# Fitting a minibinder to a leucine-rich site on DNA polymerase III subunit epsilon

A surface that mixes hydrocarbon with charge poses a double problem: a partner must cover the nonpolar groups without stripping water from polar groups and leaving them unpaired. The site on this target, DNA polymerase III subunit epsilon (possibly a single domain of it), was such a surface, with leucines and prolines lying among serines, an asparagine and several acidic residues. All structures and binding effects described here were inferred by computation, and none was measured.

Target sequence: MDPELLSLLVTRTMPFGKYQGRLIADLPGPYLAWFARKGFPPGELGRLLALMLELDHNGLSSLLTPLRQSAGKPSDKSQGKPAGKSAGKSVGKP

Starting binder sequence: MSRSSRNSRIKRKIELLALIIQFVSRQVERSRDREELEILEEAADKISRRFYRLAREVPDEDGIRRFERFLRYYKVVFRFLRAAYQ

The predicted pose of the binder on its target:
């Protein structure tokens, strides 16, 4: 089994359906189980969903949470301008 | 469920743990951040506890022994990294 498959769980997003755009590692167990009943998609996506379901059934899905940070979330290199200009002054509590 | 099917399920769970710990090991090698290393160590500890629980349910086999040796190795690695980063 290729450990790179695990990397994909925490980097790939669901490409369609109710949870489109959500990380595969974040898909709810009941949703994954639904695929097991209807059939997993062919190819790599089906393998990822099946693996994630197995992790969930075995209580191992929580082990992936800290690994999301370690795998590095690819984020936009250019940070948009922060809208963090605080215009108002803090007023004393009433 | 047949005994062959049960053993295959337990071995699969152990294979899943082995994959996760290999991923953790790769992140440890790339990490330069003490907080990240603490997070990785905590994950590895959880993996280790799950492994020992599962390993008691199946006969001792080569794959299980290799995984146990890897877990012992990674414990030494974390001790070294903690000393280096404080």
């Amino acid at each position: 089994m290729d450990p790179e498959l695990l990397s994909l769980l925490v980097t790939r997003t669901m490409p369609f359906g109710k949870y489109q755009g959500r990380l595969i590692a974040d898909l709810p167990g009941p949703y994954l189980a639904w695929f097991a009943r209807k059939g997993f998609p062919p190819g790599e996506l089906g393998r990822l969903l099946a693996l994630m379901l197995e992790l969930d059934h075995n209580g191992l899905s929580s082990l992936l949470t800290p690994l999301r940070q370690s795998a590095g979330k690819p984020s936009d290199k250019s940070q948009g301008k922060p809208a963090g200009k605080s215009a108002g002054k803090s007023v004393g509590k009433p | 469920m047949s005994r062959s099917s049960r053993n295959s399920r337990i071995k699969r769970k152990i294979e899943l743990l082995a994959l996760i710990i290999q991923f953790v090991s790769r992140q440890v090698e790339r990490s330069r951040d003490r907080e990240e290393l603490e997070i990785l160590e905590e994950a590895a500890d959880k993996i280790s506890r799950r492994f020992y629980r599962l390993a008691r349910e199946v006969p001792d086999e080569d794959g299980i022994r290799r995984f146990e040796r890897f877990l012992r190795y990674y414990k030494v690695v974390f001790r070294f990294l903690r000393a280096a980063y404080q």

The 86-residue binder met the target with its first two helices. Helix 1 presented Leu16, Leu19, Ile20 and Phe23 to the target's leucines, while helix 2 lay against the target stretch from Gly59 to Ser70. Each candidate was made from the best design so far, called the current lead, and compared with it. All mutations were in the binder.

## The face of helix 1

The first candidate carried phenylalanine in place of Ile20, and predicted binding was stronger. Isoleucine had touched target Leu6 and Leu63; the ring kept both and also reached Leu55, Leu64 and Leu67, probably filling the space among these leucines more completely. Elsewhere, binder Gln22 met target Pro3 and binder Arg26 paired with target Asp2, while binder Leu17 left target Leu60. This candidate became the current lead.

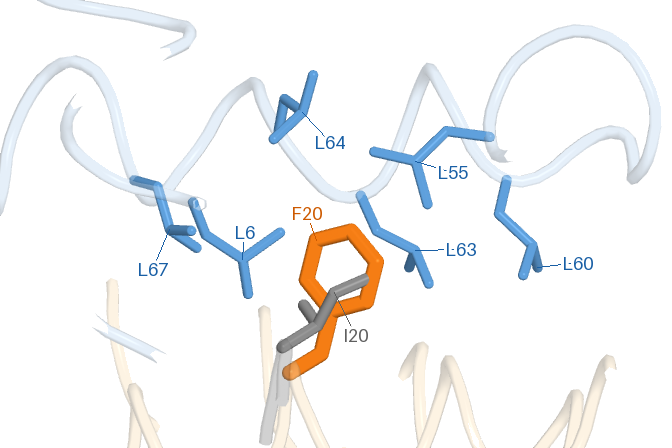
Phenylalanine (orange) in place of Ile20 (gray), with target Leu6, Leu55, Leu60, Leu63, Leu64 and Leu67 in blue. Dashes in these pictures mark polar contacts in a single prediction; the text follows the consensus of the predictions, so the two can differ.

Leucine in place of Arg12 was expected to hurt. Arginine had formed a salt bridge with target Glu54, whereas leucine only grazed Glu54 and Asn58. A shorter, purely nonpolar side chain apparently had little to offer this polar edge, and the mutation was dropped.

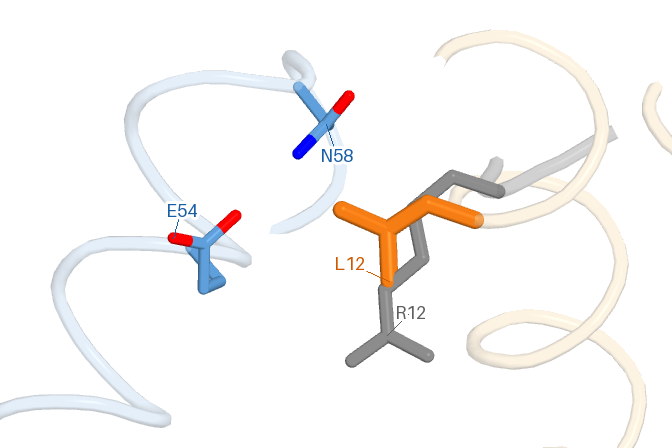
Leucine in place of Arg12, beside target Glu54 and Asn58.

With tyrosine in place of Gln22, predicted binding was weaker. Either side chain rested on target Pro3, but binder Phe23 and Arg26 now lost their contact with that proline, and Arg26 also lost its salt bridge to target Asp2. The bulky ring may have disturbed its neighbours without finding a new partner itself.

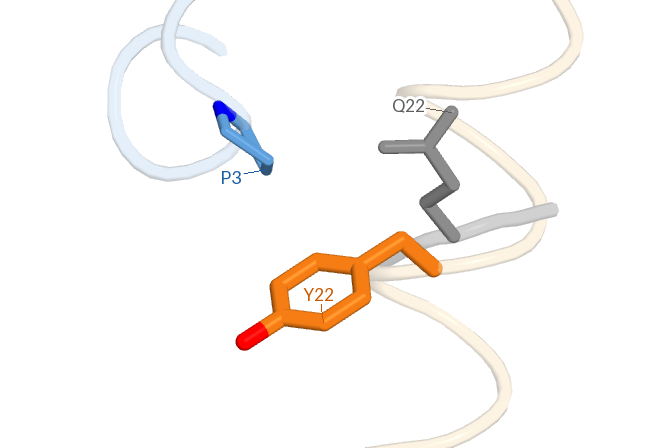
Tyrosine in place of Gln22, next to target Pro3.

Valine in place of Leu16 reduced predicted binding. Leucine had lain against target Glu54, Leu55, Asn58 and Leu60, of which valine kept only Glu54. The binder shifted, and its Arg12 lost the salt bridge to that glutamate. Hydrophobicity alone seemed insufficient here, since valine is shorter and branches closer to the backbone.

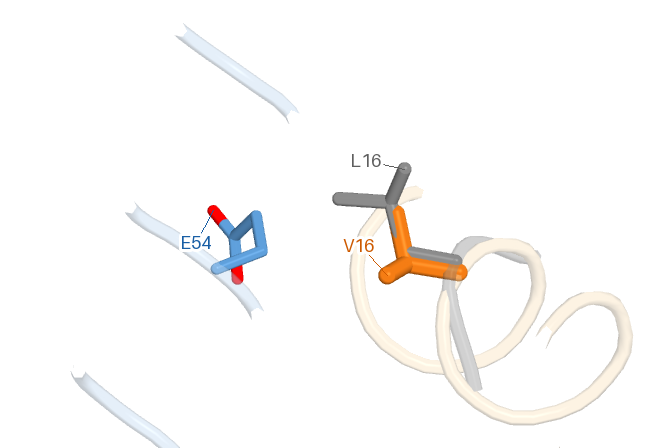
Valine in place of Leu16 near target Glu54, with the old binder laid onto the new pose.

Glutamate in place of Phe23 was predicted to be helpful. It preserved the ring's contacts with target Pro3 and Leu67, added Leu6, and formed a hydrogen bond to Ser7, which the ring had merely touched. Binder Gln27 gained hydrogen bonds to target Ser7 and Ser70, and binder Arg26 moved from target Asp2 and Pro3 to Glu4. Glutamate plausibly suited this boundary because it combines a hydrocarbon stem with a polar tip. The mutation joined Phe20 in the current lead.

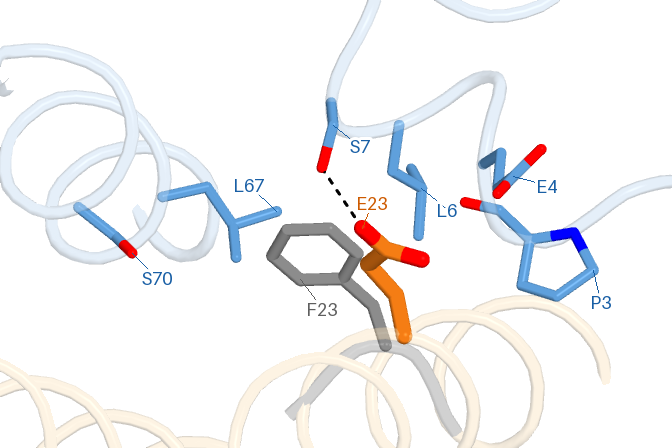
Glutamate in place of Phe23, among target Pro3, Glu4, Leu6, Ser7, Leu67 and Ser70.

Glutamine in place of Leu16 made predicted binding much weaker. Like valine, it held on to target Glu54 but gave up Leu55, Asn58 and Leu60. The binder slid, and its Lys13 replaced Arg12 as the partner of target Glu54. Glutamine had ample length, so its polar amide was the likelier mismatch with the leucines.

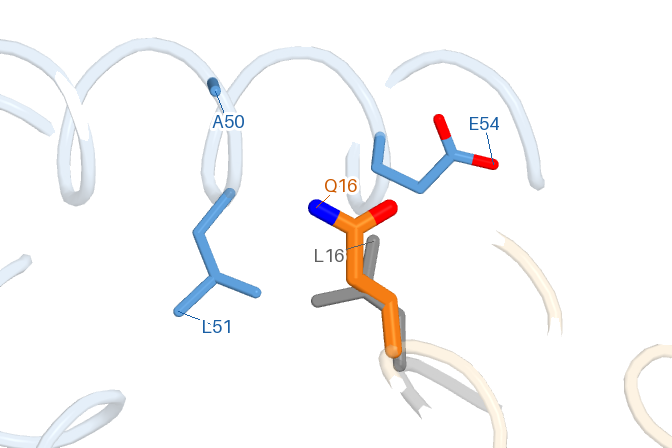
Glutamine in place of Leu16 near target Ala50, Leu51 and Glu54, with the old binder superimposed on the new pose.

## The flank along helix 2

The next candidate combined threonine in place of Glu36 with isoleucine in place of Arg50, and predicted binding was greatly reduced. Glu36 had hydrogen-bonded to target Ser70, and Arg50 to target Ser62 and the backbone of Gly59. In a shifted pose, threonine instead touched target Pro66 and isoleucine touched target Asn58. The lost hydrogen bonds may have helped to position the binder, although the effects of the two mutations could not be separated.

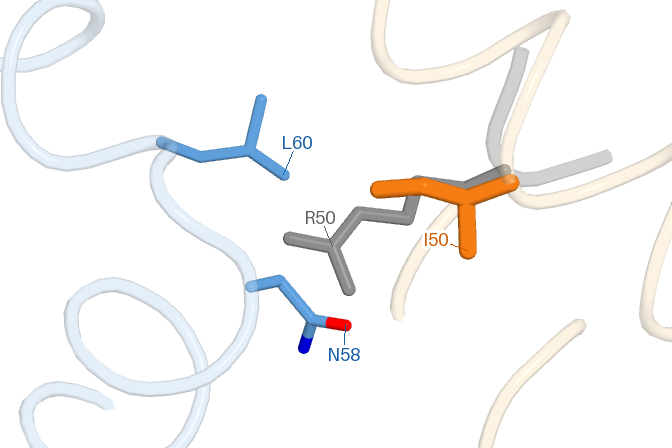
Isoleucine in place of Arg50 near target Asn58 and Leu60, with the old binder laid onto the new pose.

Valine in place of Ile47 was predicted to be harmless, though no improvement. Both residues leaned on target Leu63, which suggested that the extra carbon of isoleucine mattered little. The current lead kept Ile47.

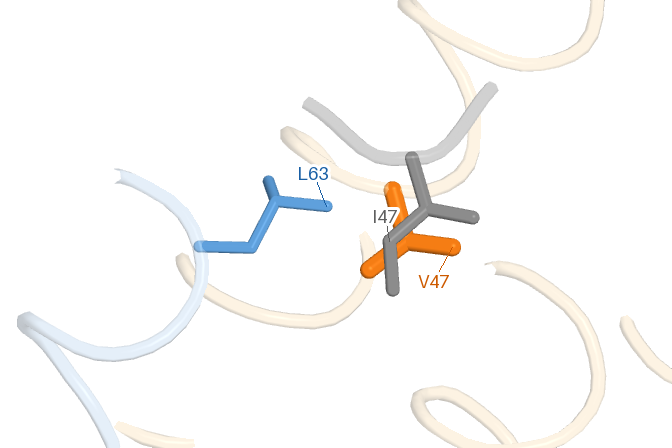
Valine in place of Ile47, against target Leu63.

## The target's amino terminus and central leucines

Asparagine in place of Leu19, together with glutamine in place of Glu23, was expected to hurt. Leucine had covered target Met1, Pro3 and Leu6, but asparagine reached only Met1. Glutamine still touched target Ser7, without glutamate's hydrogen bond or its contacts with Pro3, Leu6 and Leu67. Both positions thus covered less nonpolar surface, and either could have been responsible.

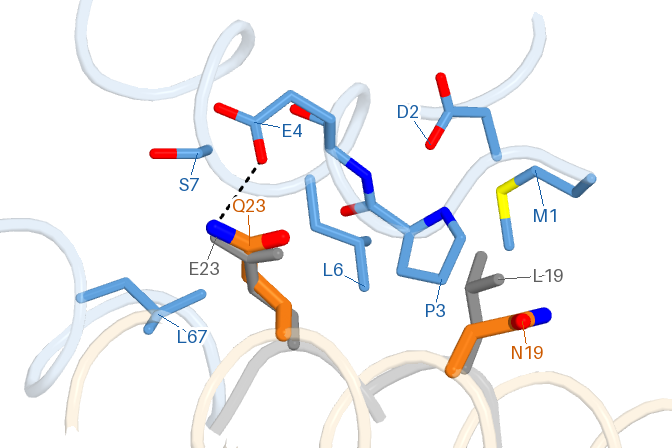
Asparagine in place of Leu19 and glutamine in place of Glu23, with target residues including Met1, Pro3, Leu6 and Ser7.

Tryptophan in place of Phe20 was predicted to be very harmful. Phenylalanine had nestled among target Leu6, Leu55, Leu63, Leu64 and Leu67, whereas the mutant could not be placed reliably on the target. The larger indole may have exceeded the available room, but no dependable contacts were available to confirm this.

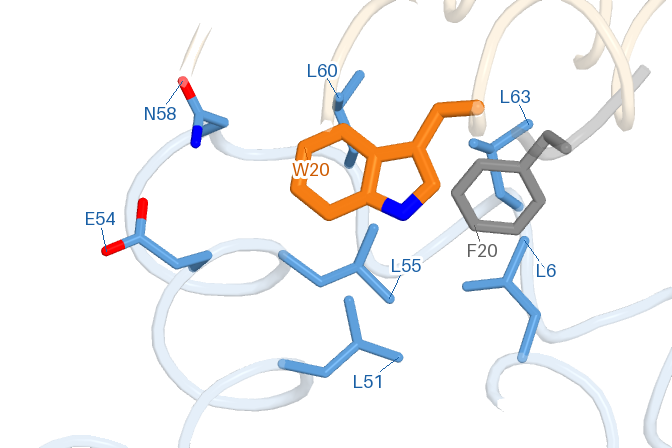
Tryptophan in place of Phe20, with target residues including Leu6, Leu55, Leu60 and Leu63.

A candidate with asparagine in place of Leu16 and valine in place of Leu19 had weaker predicted binding. The binder adopted a different pose, in which asparagine met target Leu51 instead of the patch around Leu55 and Leu60. Valine retained target Leu6 but lost Met1 and Pro3. As a pair, the original leucines appeared to help hold helix 1 in register.

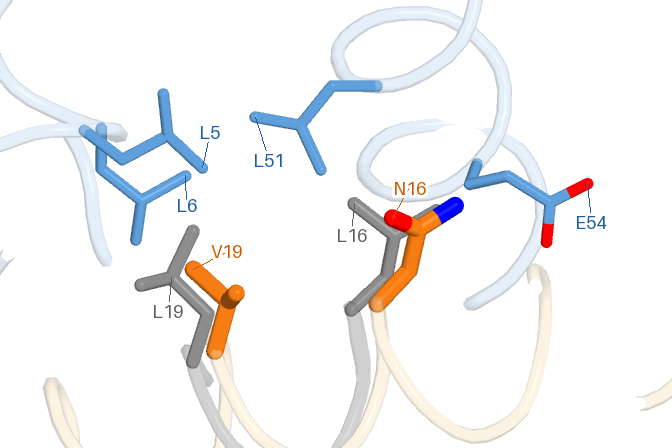
Asparagine in place of Leu16 and valine in place of Leu19 near target Leu5, Leu6, Leu51 and Glu54, with the old binder overlaid on the new pose.

## The charged rim

Tyrosine in place of Arg12 left predicted binding essentially unchanged. It stayed against target Glu54 and exchanged the salt bridge for a hydrogen bond, while binder Leu16 lost touch with that glutamate. Taken with the earlier leucine mutation at position 12, this suggested that reaching Glu54 with a polar group mattered more than carrying a charge. Arg12 remained in the current lead.

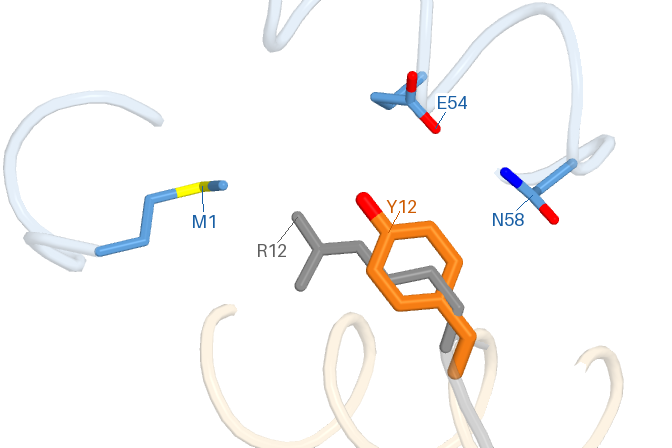
Tyrosine in place of Arg12, with target Met1, Glu54 and Asn58.

Alanine in place of Arg26 and tryptophan in place of Glu35 were together expected neither to help nor to hurt. Alanine gave up the salt bridge to target Glu4 and found no lasting partner. Glu35 had only brushed target Lys73, and tryptophan did no more with target Gln69. These peripheral contacts may have been worth little, as is common for exposed ion pairs, or the two effects may have cancelled. Neither mutation was kept.

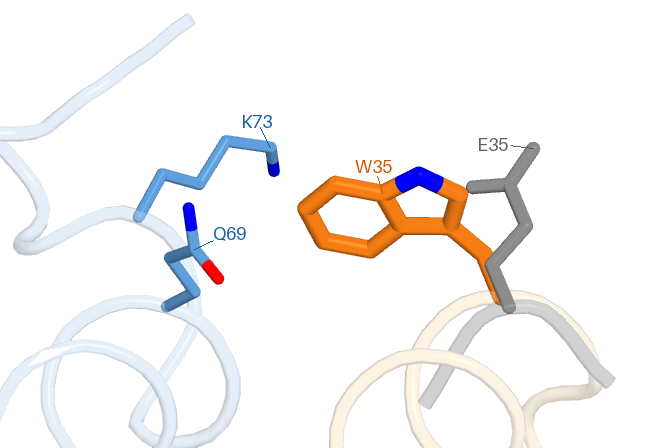
Tryptophan in place of Glu35, near target Gln69 and Lys73.

## Around target Leu63

With threonine in place of Ile47 and lysine in place of Leu71, predicted binding improved. Threonine made only glancing contact with target Leu63, on which isoleucine had rested, and position 71, on binder helix 3, had no stable target contact before or after. Binder Leu17 now reached target Leu63, while binder Phe20 gained target Pro66 and lost Leu55 and Leu64. These exchanges did not clearly explain the gain, and neither mutation could be credited alone. Both passed into the current lead.

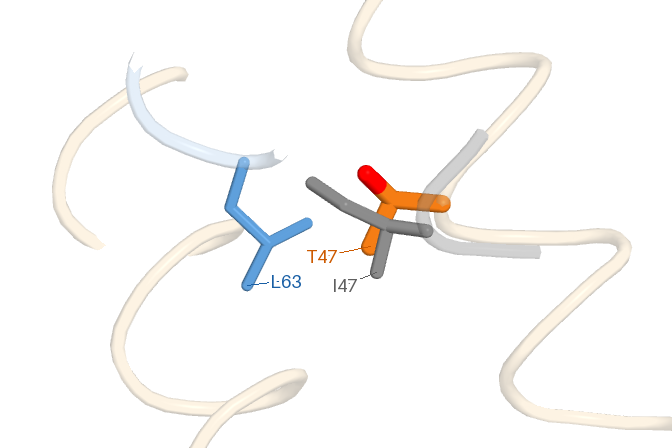
Threonine in place of Ile47, beside target Leu63.

Tyrosine in place of Phe20 made no appreciable difference to predicted binding. The ring still met target Leu6, Leu63 and Leu67, losing Pro66 but adding a hydrogen bond to the backbone of Leu63. That bond may just have repaid the cost of taking a hydroxyl out of water. The current lead retained phenylalanine.

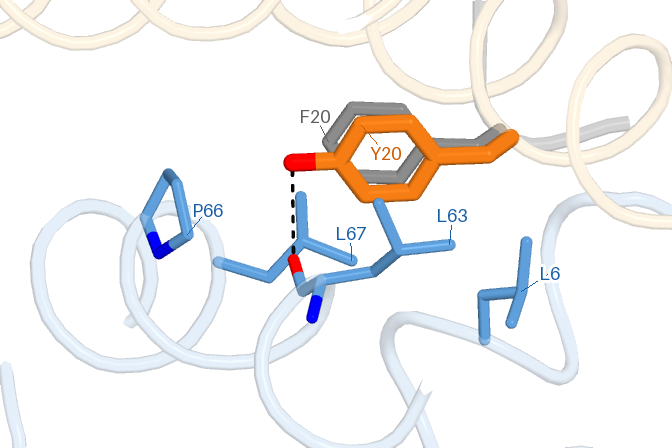
Tyrosine in place of Phe20 among target Leu6, Leu63, Pro66 and Leu67, with the old binder laid onto the new pose.

## Around target Pro3 and Leu6

Arginine in place of Leu19 was expected to hurt severely. Leucine had sat against target Met1, Pro3 and Leu6, and with arginine no trustworthy arrangement of the complex emerged. A long, charged side chain was presumably ill suited to this nonpolar patch, a reading consistent with the earlier candidates that had lost Leu19.

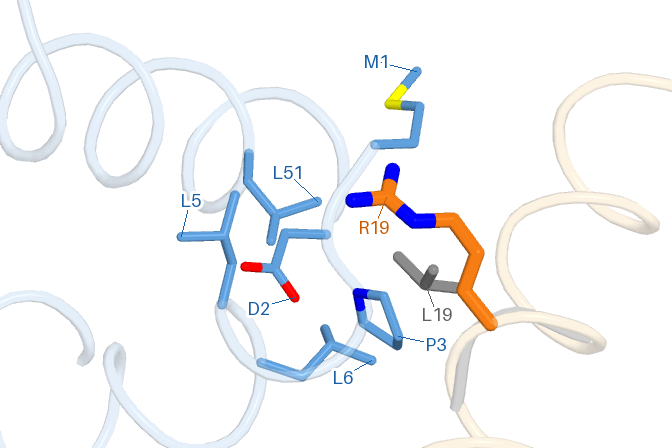
Arginine in place of Leu19, with target residues including Met1, Asp2, Pro3 and Leu6.

Pairing glycine in place of Lys13 with histidine in place of Phe20 reduced predicted binding. Lysine had lain along target Asn58 and Leu60, which glycine scarcely reached. Histidine kept target Leu6 and Leu63 and hydrogen-bonded to the Leu63 backbone, as tyrosine had, but lost Pro66 and Leu67. New contacts from binder Leu17 and Arg50 evidently did not compensate. The cause could have been the smaller, more polar ring, the missing lysine side chain, or glycine's tendency to loosen a helix.

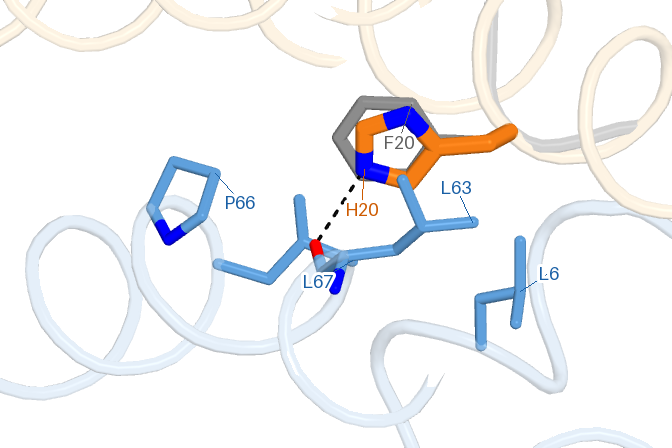
Histidine in place of Phe20, with target Leu6, Leu63, Pro66 and Leu67.

Glycine in place of Gln22, combined with alanine in place of Glu23, was predicted to be harmful. Glycine all but lost target Pro3. Alanine still touched target Pro3 and Leu6 but could not reproduce glutamate's hydrogen bonds to Ser7 and the backbone of Glu4, and binder Gln27 also lost its bond to target Ser7. Binder Arg26 and Arg30 gained salt bridges to target Asp2 and Glu4, respectively, yet these apparently could not offset the lost hydrogen bonds or the effects of glycine.

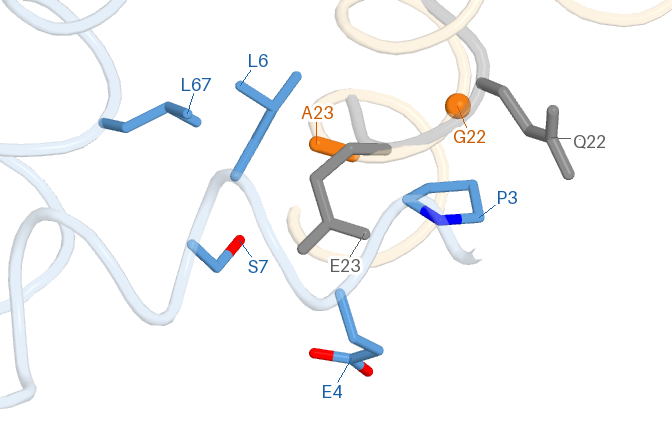
Glycine in place of Gln22 and alanine in place of Glu23, with target Pro3, Glu4, Leu6, Ser7 and Leu67.

## The interface as a whole

The best design overall carried phenylalanine in place of Ile20, glutamate in place of Phe23, threonine in place of Ile47 and lysine in place of Leu71. Its predicted binding was much stronger than that of the starting binder, and its interface was modelled with confidence.

Final binder sequence: MSRSSRNSRIKRKIELLALFIQEVSRQVERSRDREELEILEEAADKTSRRFYRLAREVPDEDGIRRFERFKRYYKVVFRFLRAAYQ

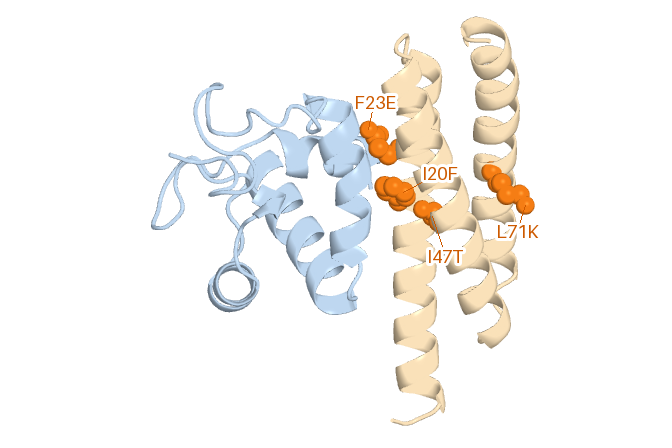
The whole final complex, with the target in pale blue, the binder in pale orange and the side chains that differ from the start as orange spheres.

The predictions favored a nonpolar centre built from binder positions 16, 19 and 20. Leucine was preferred at 16, against target Leu55 and Leu60, and at 19, against target Met1, Pro3 and Leu6. Position 20 called for a single six-membered aromatic ring, phenylalanine or tyrosine, among target Leu6, Leu63 and Leu67.

Around that centre, they favored polar partners for polar groups: glutamate at binder position 23 for target Ser7, and arginine or tyrosine at 12 for target Glu54. Binder Glu36 and Arg50 were best retained, and Thr47 with Lys71 was favored, although each pair was judged only as a unit. The changes to avoid were shorter or polar residues at 16, arginine at 19, tryptophan at 20, leucine at 12 and tyrosine at 22. Shortening Leu19 or placing glycine in helix 1 also accompanied weaker predicted binding, though always alongside a second mutation.